The binder covered a largely hydrophobic surface of the target, a neck protein. Helices supplied stretches of nonpolar side chains, with acidic residues along one side, and an exposed strand offered its backbone for pairing.

Target sequence: MGAVVANPRTFISGIERYEDRLETLFRNKVRRLVSEGMRRLIAKTPVHTGQAVANYVATGGAPYGGPVKAGGDPQKGTNEMPLGPERNRGGAAAEAKATIASVDFSDPYKEFYITNRAPHIGALESGSLPKAPYTPRSPAGMFAITVQELMALLSSGSI

Starting binder, a 73-residue minibinder: MIYEGPPSLRISPRPIVWELAEARAEEEDEDEDEEVEEIVAAASNPKLAKYILYFLLLGESLSSIVAFLRSRQ

Folding the sequences together gives this model.
């Protein structure tokens, strides 16, 4: 061992001097993880009626437990253009961004959640939906893949 | 980031500590699995997790972080 190691007690005193700045940096990282997670989930979620893509909600402290928005008419929509209002990816992204803006990130050490309570969300994650002839844009596992992508961003320093 | 099945993805400090510590181990180009494990285990304590995150954000070595953790015992 040839490296000089700083005295841990002196280093702790230095951290306390910069604590507000370090907490701000971590807060920004957490907010970016929530934002990027939301964006990636929306991009990977199959769209037929648009119900699943329209129901992502960001919260702090506890998972969202409120009502689920309805989808459009499946007989009149396409995989990418459901007929209901705000039932496409662009509208979904705008609504999801609004839920993030309402999250209190002042305590970044609490739990944050991105929740989707759409009735078929589990079937979309597993790949048992959508059924033919509808072909999804992305492989099954939008939650699992998004977690792996966020971890990769953290590891590479990109986020 | 923790995914435990629909309907939620959870973002919480301990997985963030894990990813940052693994990345630091790769930057140090050393096999430091024991140090990473010690740091992640210590992050179960919220007070220590805060300091661990600060050390990682400041770019401190894993050995410095472990020295800090051992000095608190």

Nothing was measured in a lab: all structures and outcomes came from computational prediction. Each mutant was made from, and compared with, the best design up to that point, called the parent.

## Mutant 1: E19T

After E19T, the binder showed a predicted gain in affinity over the parent. Glu19, in the binder's first helix, had lain against target Met151 and Leu154 and hydrogen-bonded to Ser155. Threonine gave up that bond but touched the same residues. A small, uncharged side chain probably suited this mostly nonpolar patch better than a carboxylate. The replacement was carried forward.

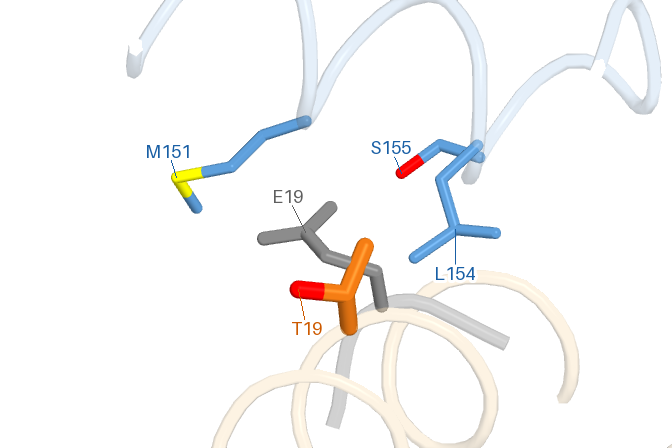
E19T beside target Met151, Leu154 and Ser155, with the old side chain in gray, the new one in orange and target residues in blue. Dashes in these pictures mark polar contacts in a single prediction; the text follows the consensus of the predictions, so the two can differ.

## Mutant 2: L9E/Y54L

For L9E/Y54L, predicted binding was far lower. Binder Leu9, on the strand, had paired its backbone with target Ile114 and rested its side chain on Phe143 and Val147. Tyr54, in the binder's third helix, had spanned target Ile15, Glu19, Leu22, Glu23 and Tyr109. The mutant could not be placed reliably on the target. Burying a charge and shrinking a broad aromatic contact were both plausible causes, and the parent stayed.

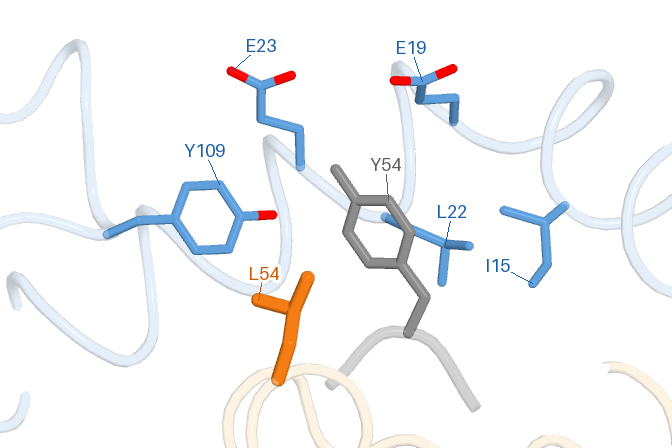
Y54L, laid onto the parent's pose, near target Ile15, Glu19, Leu22, Glu23 and Tyr109.

## Mutant 3: L9M/Y51D

L9M/Y51D left the computed affinity diminished, and the pair was dropped. Binder Met9 kept leucine's backbone bond and nonpolar contacts and also leaned on target Ile114. In the third helix, Asp51 lost the contact that tyrosine had made with target Ile15, while binder Ser8 lost its hydrogen bond to target Thr115. Uncovering Ile15 may have been the cost, though the more flexible methionine could have contributed.

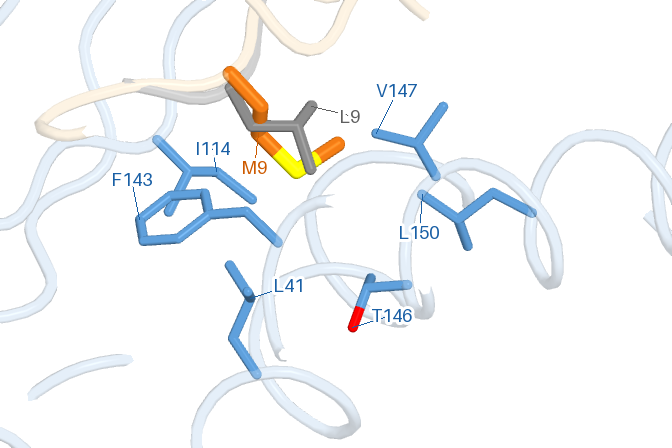
L9M among target Leu41, Ile114, Phe143, Thr146, Val147 and Leu150.

## Mutant 4: M1E/L9Y

After M1E/L9Y, the binder was predicted to suffer a large loss in affinity. Its N-terminal Met1 had covered target Leu33, Leu150, Met151 and Leu154, an unwelcoming setting for glutamate. Tyrosine at position 9 may also have been too bulky for the space beside target Phe143 and Val147. With no dependable pose for the mutant, these remained inferences, and neither replacement was kept.

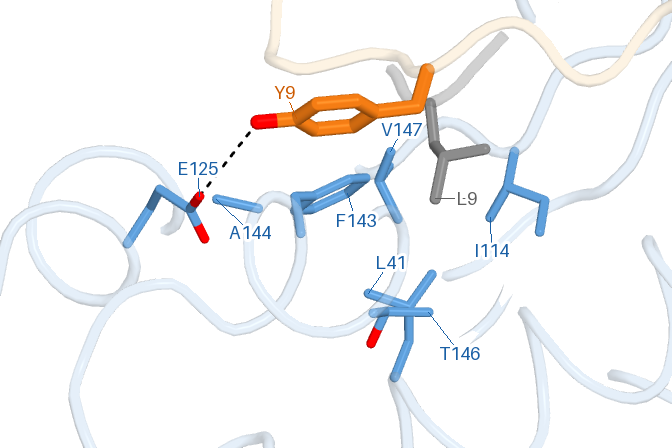
L9Y with target residues including Ile114, Phe143 and Val147.

## Mutant 5: S8A/P15W

For S8A/P15W, modelled binding was higher. On the binder's strand, Ala8 exchanged serine's hydrogen bond to target Thr115 for simple contact. In the first helix, Pro15 had made no lasting contact, whereas Trp15 reached target Leu33, Leu150, Met151 and Leu154. Binder Trp18 also settled against Met151.

The added nonpolar burial may have outweighed the hydrogen bonds lost, which included those from binder Ser12 to target Glu111 and from binder Tyr54 to target Tyr109. Both replacements entered the parent.

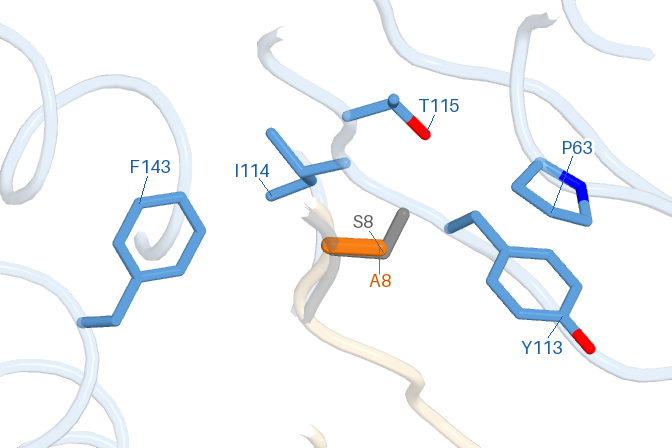
S8A near target Pro63, Tyr113, Ile114, Thr115 and Phe143.

## Mutant 6: L53F/Y54F

With L53F/Y54F, predicted affinity was diminished versus the parent. In the binder's third helix, Phe53 met target Phe26 and Tyr109, as leucine had. Phe54 kept tyrosine's nonpolar contacts but could not hydrogen-bond to target Glu19 and Glu23. Binder Leu57 also lost touch with target Leu25, hinting that the larger residue at 53 had nudged the helix. The pair was set aside.

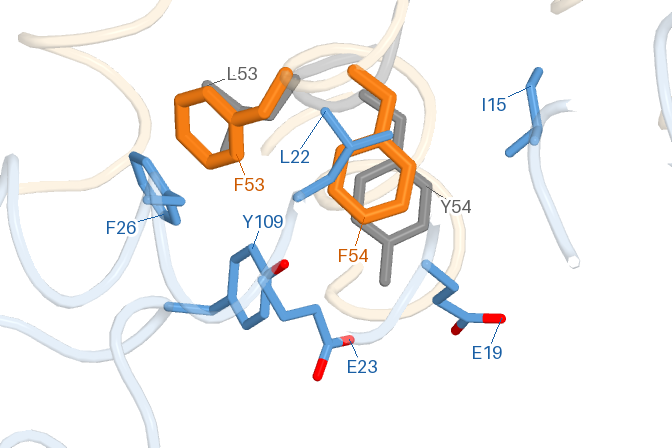
L53F/Y54F against target Ile15, Glu19, Leu22, Glu23, Phe26 and Tyr109.

## Mutant 7: K50I

After K50I, the binder showed a computed loss in affinity. Lys50, in its third helix, had formed salt bridges with target Glu19 and Glu23. Isoleucine preserved the contact with target Tyr109 but offered no charge, and binder Tyr54 lost its hydrogen bond to Glu23. This acidic patch appeared to favor a positive partner, so lysine stayed.

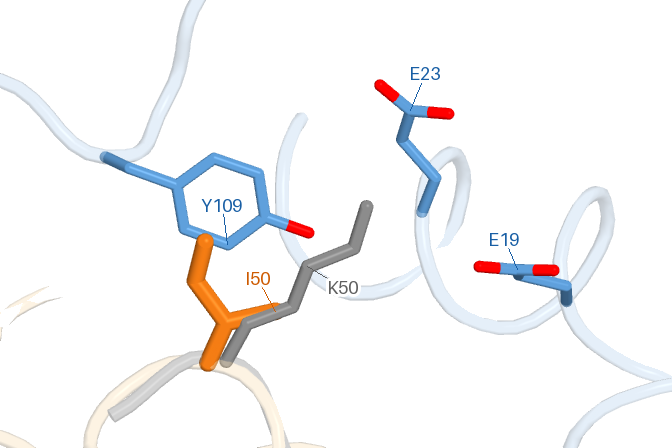
K50I facing target Glu19, Glu23 and Tyr109.

## Mutant 8: Y54F

For Y54F alone, predicted binding was steady. The binder's ring still lay across target Ile15, Glu19, Leu22 and Glu23, and the hydroxyl's bonds to the glutamates seemed dispensable. This pointed to Phe53, alone or in combination, as the burden in mutant 6. The parent kept Tyr54.

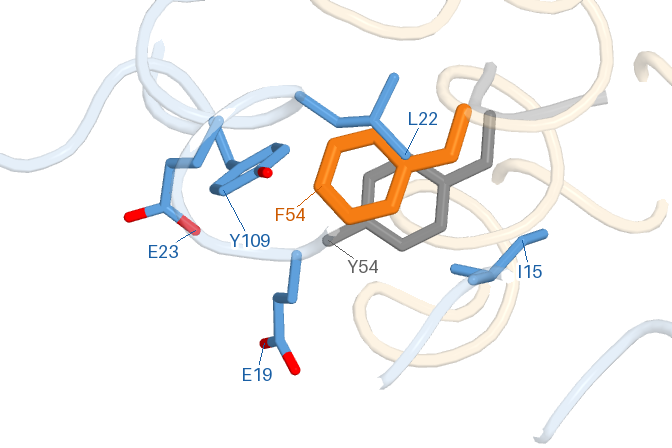
Y54F beside target Ile15, Glu19, Leu22, Glu23 and Tyr109.

## Mutant 9: K50R/L53V

K50R/L53V improved the modelled affinity over the parent. Binder Arg50 retained the salt bridge to target Glu23 and the contact with Tyr109, but not the bridge to Glu19. Val53 touched target Phe26 and Tyr109, just as leucine had. No added contact explained the gain. Arginine's broad charged group or valine's smaller size may have fitted better, and both were carried forward.

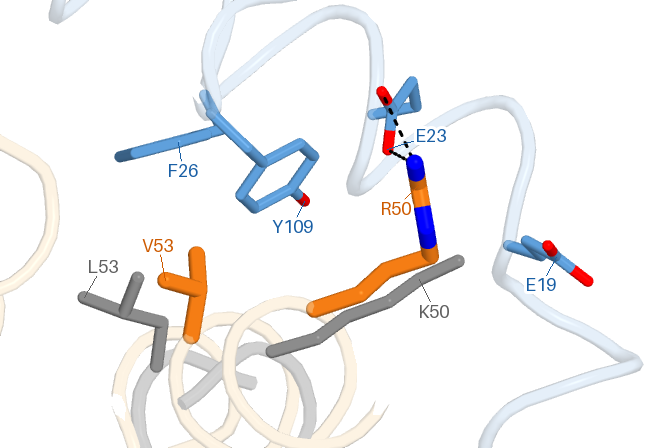
K50R/L53V with target Glu19, Glu23, Phe26 and Tyr109.

## Mutant 10: R50V

After R50V, the binder was expected to lose affinity relative to the parent. Val50 touched target Leu22, Phe26 and Tyr109 but gave up the salt bridge to Glu23. The pose shifted: binder Pro7 and Leu9 gained contacts, while Ala23, Val53 and Tyr54 lost some. As with isoleucine, nonpolar contact apparently could not make up for the missing charge, and arginine remained.

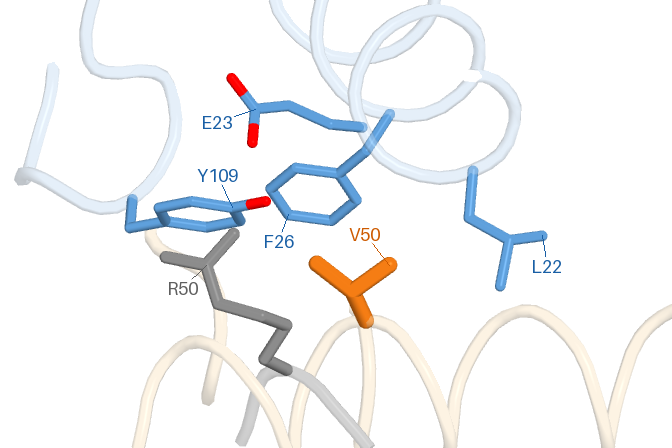
R50V near target Leu22, Glu23, Phe26 and Tyr109.

## Mutant 11: Y3F/L20R

For Y3F/L20R, computed binding was lower. In the binder's N-terminal loop, Phe3 touched target Phe143 as tyrosine had. In the first helix, Arg20 kept leucine's contact with target Leu154 and added a hydrogen bond to its backbone. Binder Pro7 and Leu9 gained contacts, but Trp15 slipped away from target Leu33. A disturbance of that nonpolar patch may have outweighed the additions, and the pair was dropped.

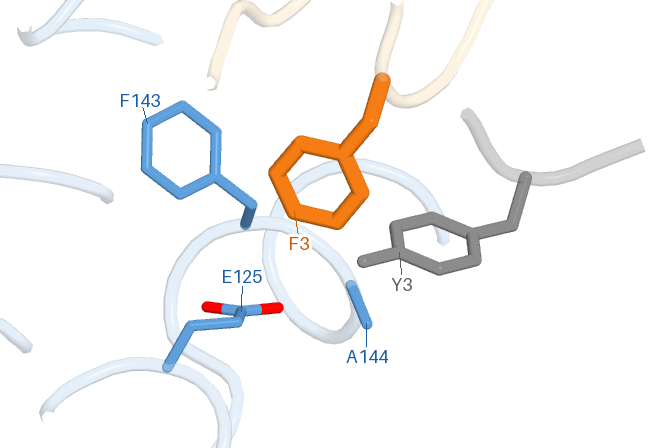
Y3F near target Glu125, Phe143 and Ala144, with the parent laid onto the mutant's pose.

## Mutant 12: A8S

With A8S, predicted affinity was retained. Returning serine to the binder's strand restored the hydrogen bond to target Thr115, and binder Glu60 picked up a contact with target Phe11. Either small residue seemed to serve, suggesting that Trp15 had supplied the gain in mutant 5. Ala8 stayed in the parent.

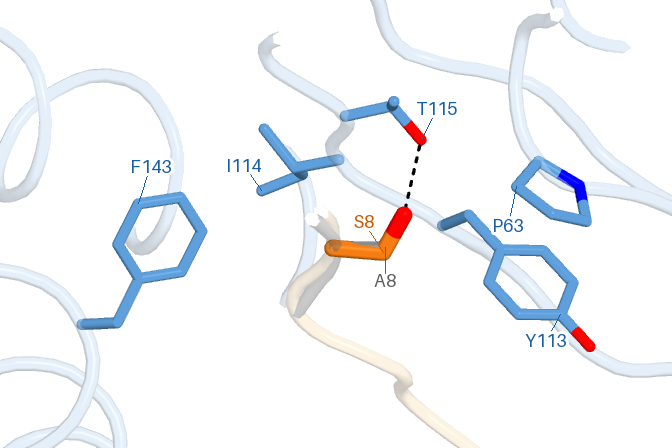
A8S beside target Pro63, Tyr113, Ile114, Thr115 and Phe143.

## Mutant 13: P13G

After P13G, the binder showed a modelled loss in affinity. Pro13, at the start of its first helix, had rested on target Tyr109, whereas glycine only grazed Tyr109 and Lys110. Proline probably provided both a nonpolar surface and a rigid link between strand and helix, and it was kept.

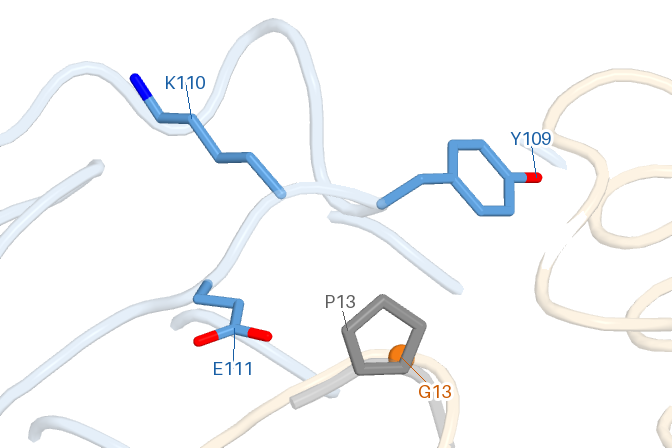
P13G next to target Tyr109, Lys110 and Glu111.

## Mutant 14: P6F/A8S

For P6F/A8S, binding was predicted to hold steady. Pro6, in the binder's N-terminal loop, had touched target Ile121, Glu125 and Phe143, while Phe6 turned to Arg117 instead. Binder Pro7 moved onto target Ile121 and Phe143, Leu9 reached Leu150, and Ser8 again bonded to Thr115. The loop seemed to have traded one set of contacts for a comparable one. The parent was unchanged.

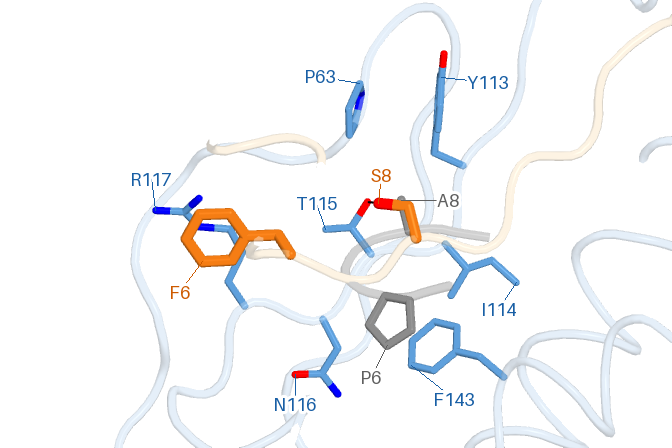
P6F/A8S near target Thr115, Asn116, Arg117 and Phe143, with the parent laid onto the mutant's pose.

## Mutant 15: A23M/R50E

A23M/R50E left the expected affinity greatly diminished. Met23, in the binder's first helix, touched target Ser155 as alanine had. Glu50 lost the salt bridge to target Glu23 and brought a negative charge close to target Glu19. Binder Tyr54 also lost its bond to Glu23, and Leu57 its contact with target Phe26. Repulsion was the likeliest cause, consistent with the other replacements at 50, though Met23 was not tested alone. Neither was kept.

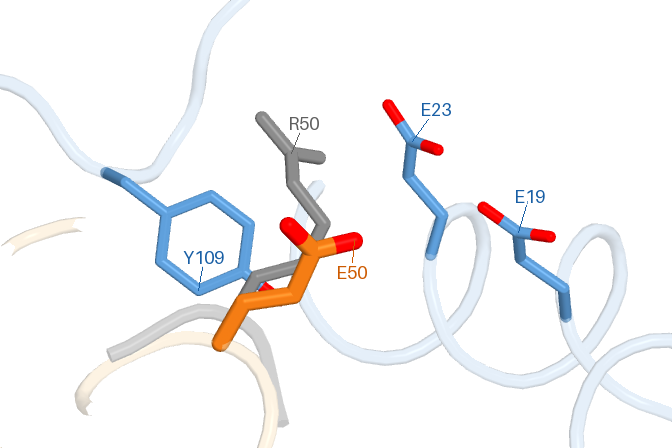
R50E facing target Glu19, Glu23 and Tyr109.

## Mutant 16: P13D/I16T

After P13D/I16T, the binder showed a predicted loss in affinity, and the pair was dropped. Its Asp13 still touched target Tyr109 but lacked proline's rigid ring. A turn further along the helix, Thr16 kept isoleucine's contacts with target Phe26 and Leu154 but lost Leu33. Either polar replacement could have weakened the fit to this nonpolar surface, despite a new contact between binder Tyr3 and target Val147.

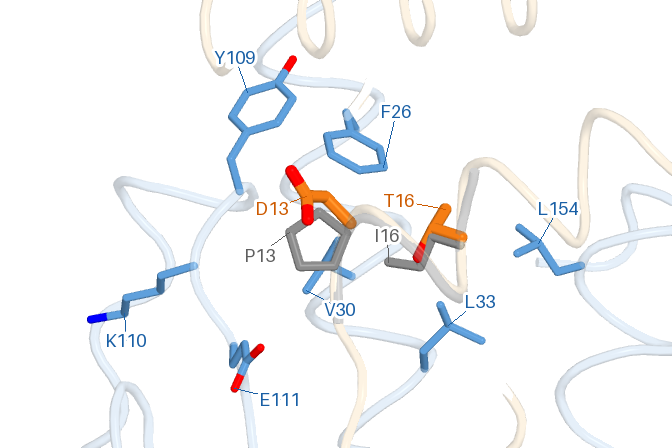
P13D/I16T with target residues including Phe26, Leu33, Tyr109 and Leu154.

## What the target favored

The best design overall was mutant 9, carrying S8A/P15W/E19T/K50R/L53V. It was predicted to bind far better than the starting binder, with a confidently modelled interface.

Final sequence: MIYEGPPALRISPRWIVWTLAEARAEEEDEDEDEEVEEIVAAASNPKLARYIVYFLLLGESLSSIVAFLRSRQ

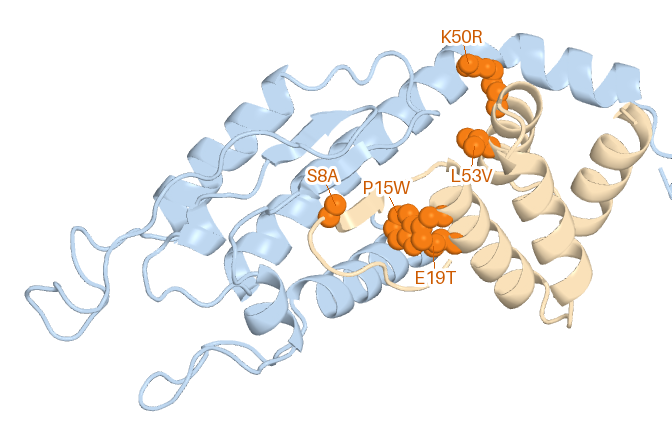
The final complex, with the target in pale blue, the binder in pale orange and the side chains that differ from the start as orange spheres.

The predictions favored a binder strand paired with target Phe112, Ile114 and Asn116, with nonpolar Leu9 against target Phe143 and Val147 and Ile11 against Leu33 and Val34. Every mutant that replaced Leu9 fared worse, especially with glutamate or tyrosine, although each carried a second replacement. Binder position 8 accepted alanine or serine, and position 6 tolerated phenylalanine.

In the binder's first helix, they favored proline at 13 against target Tyr109, and large nonpolar residues, Trp15 and Ile16, over the patch around target Leu33 and Leu154. At position 19, small, neutral threonine was preferred to glutamate.

In the third helix, they favored a positive charge at 50 facing target Glu23, a modest aliphatic residue at 53, and an aromatic ring at 54, with or without its hydroxyl. The changes to avoid appeared to be removing or reversing the charge at 50, loosening position 13, crowding position 53, and putting charged or polar side chains in place of those that covered the target's nonpolar patches.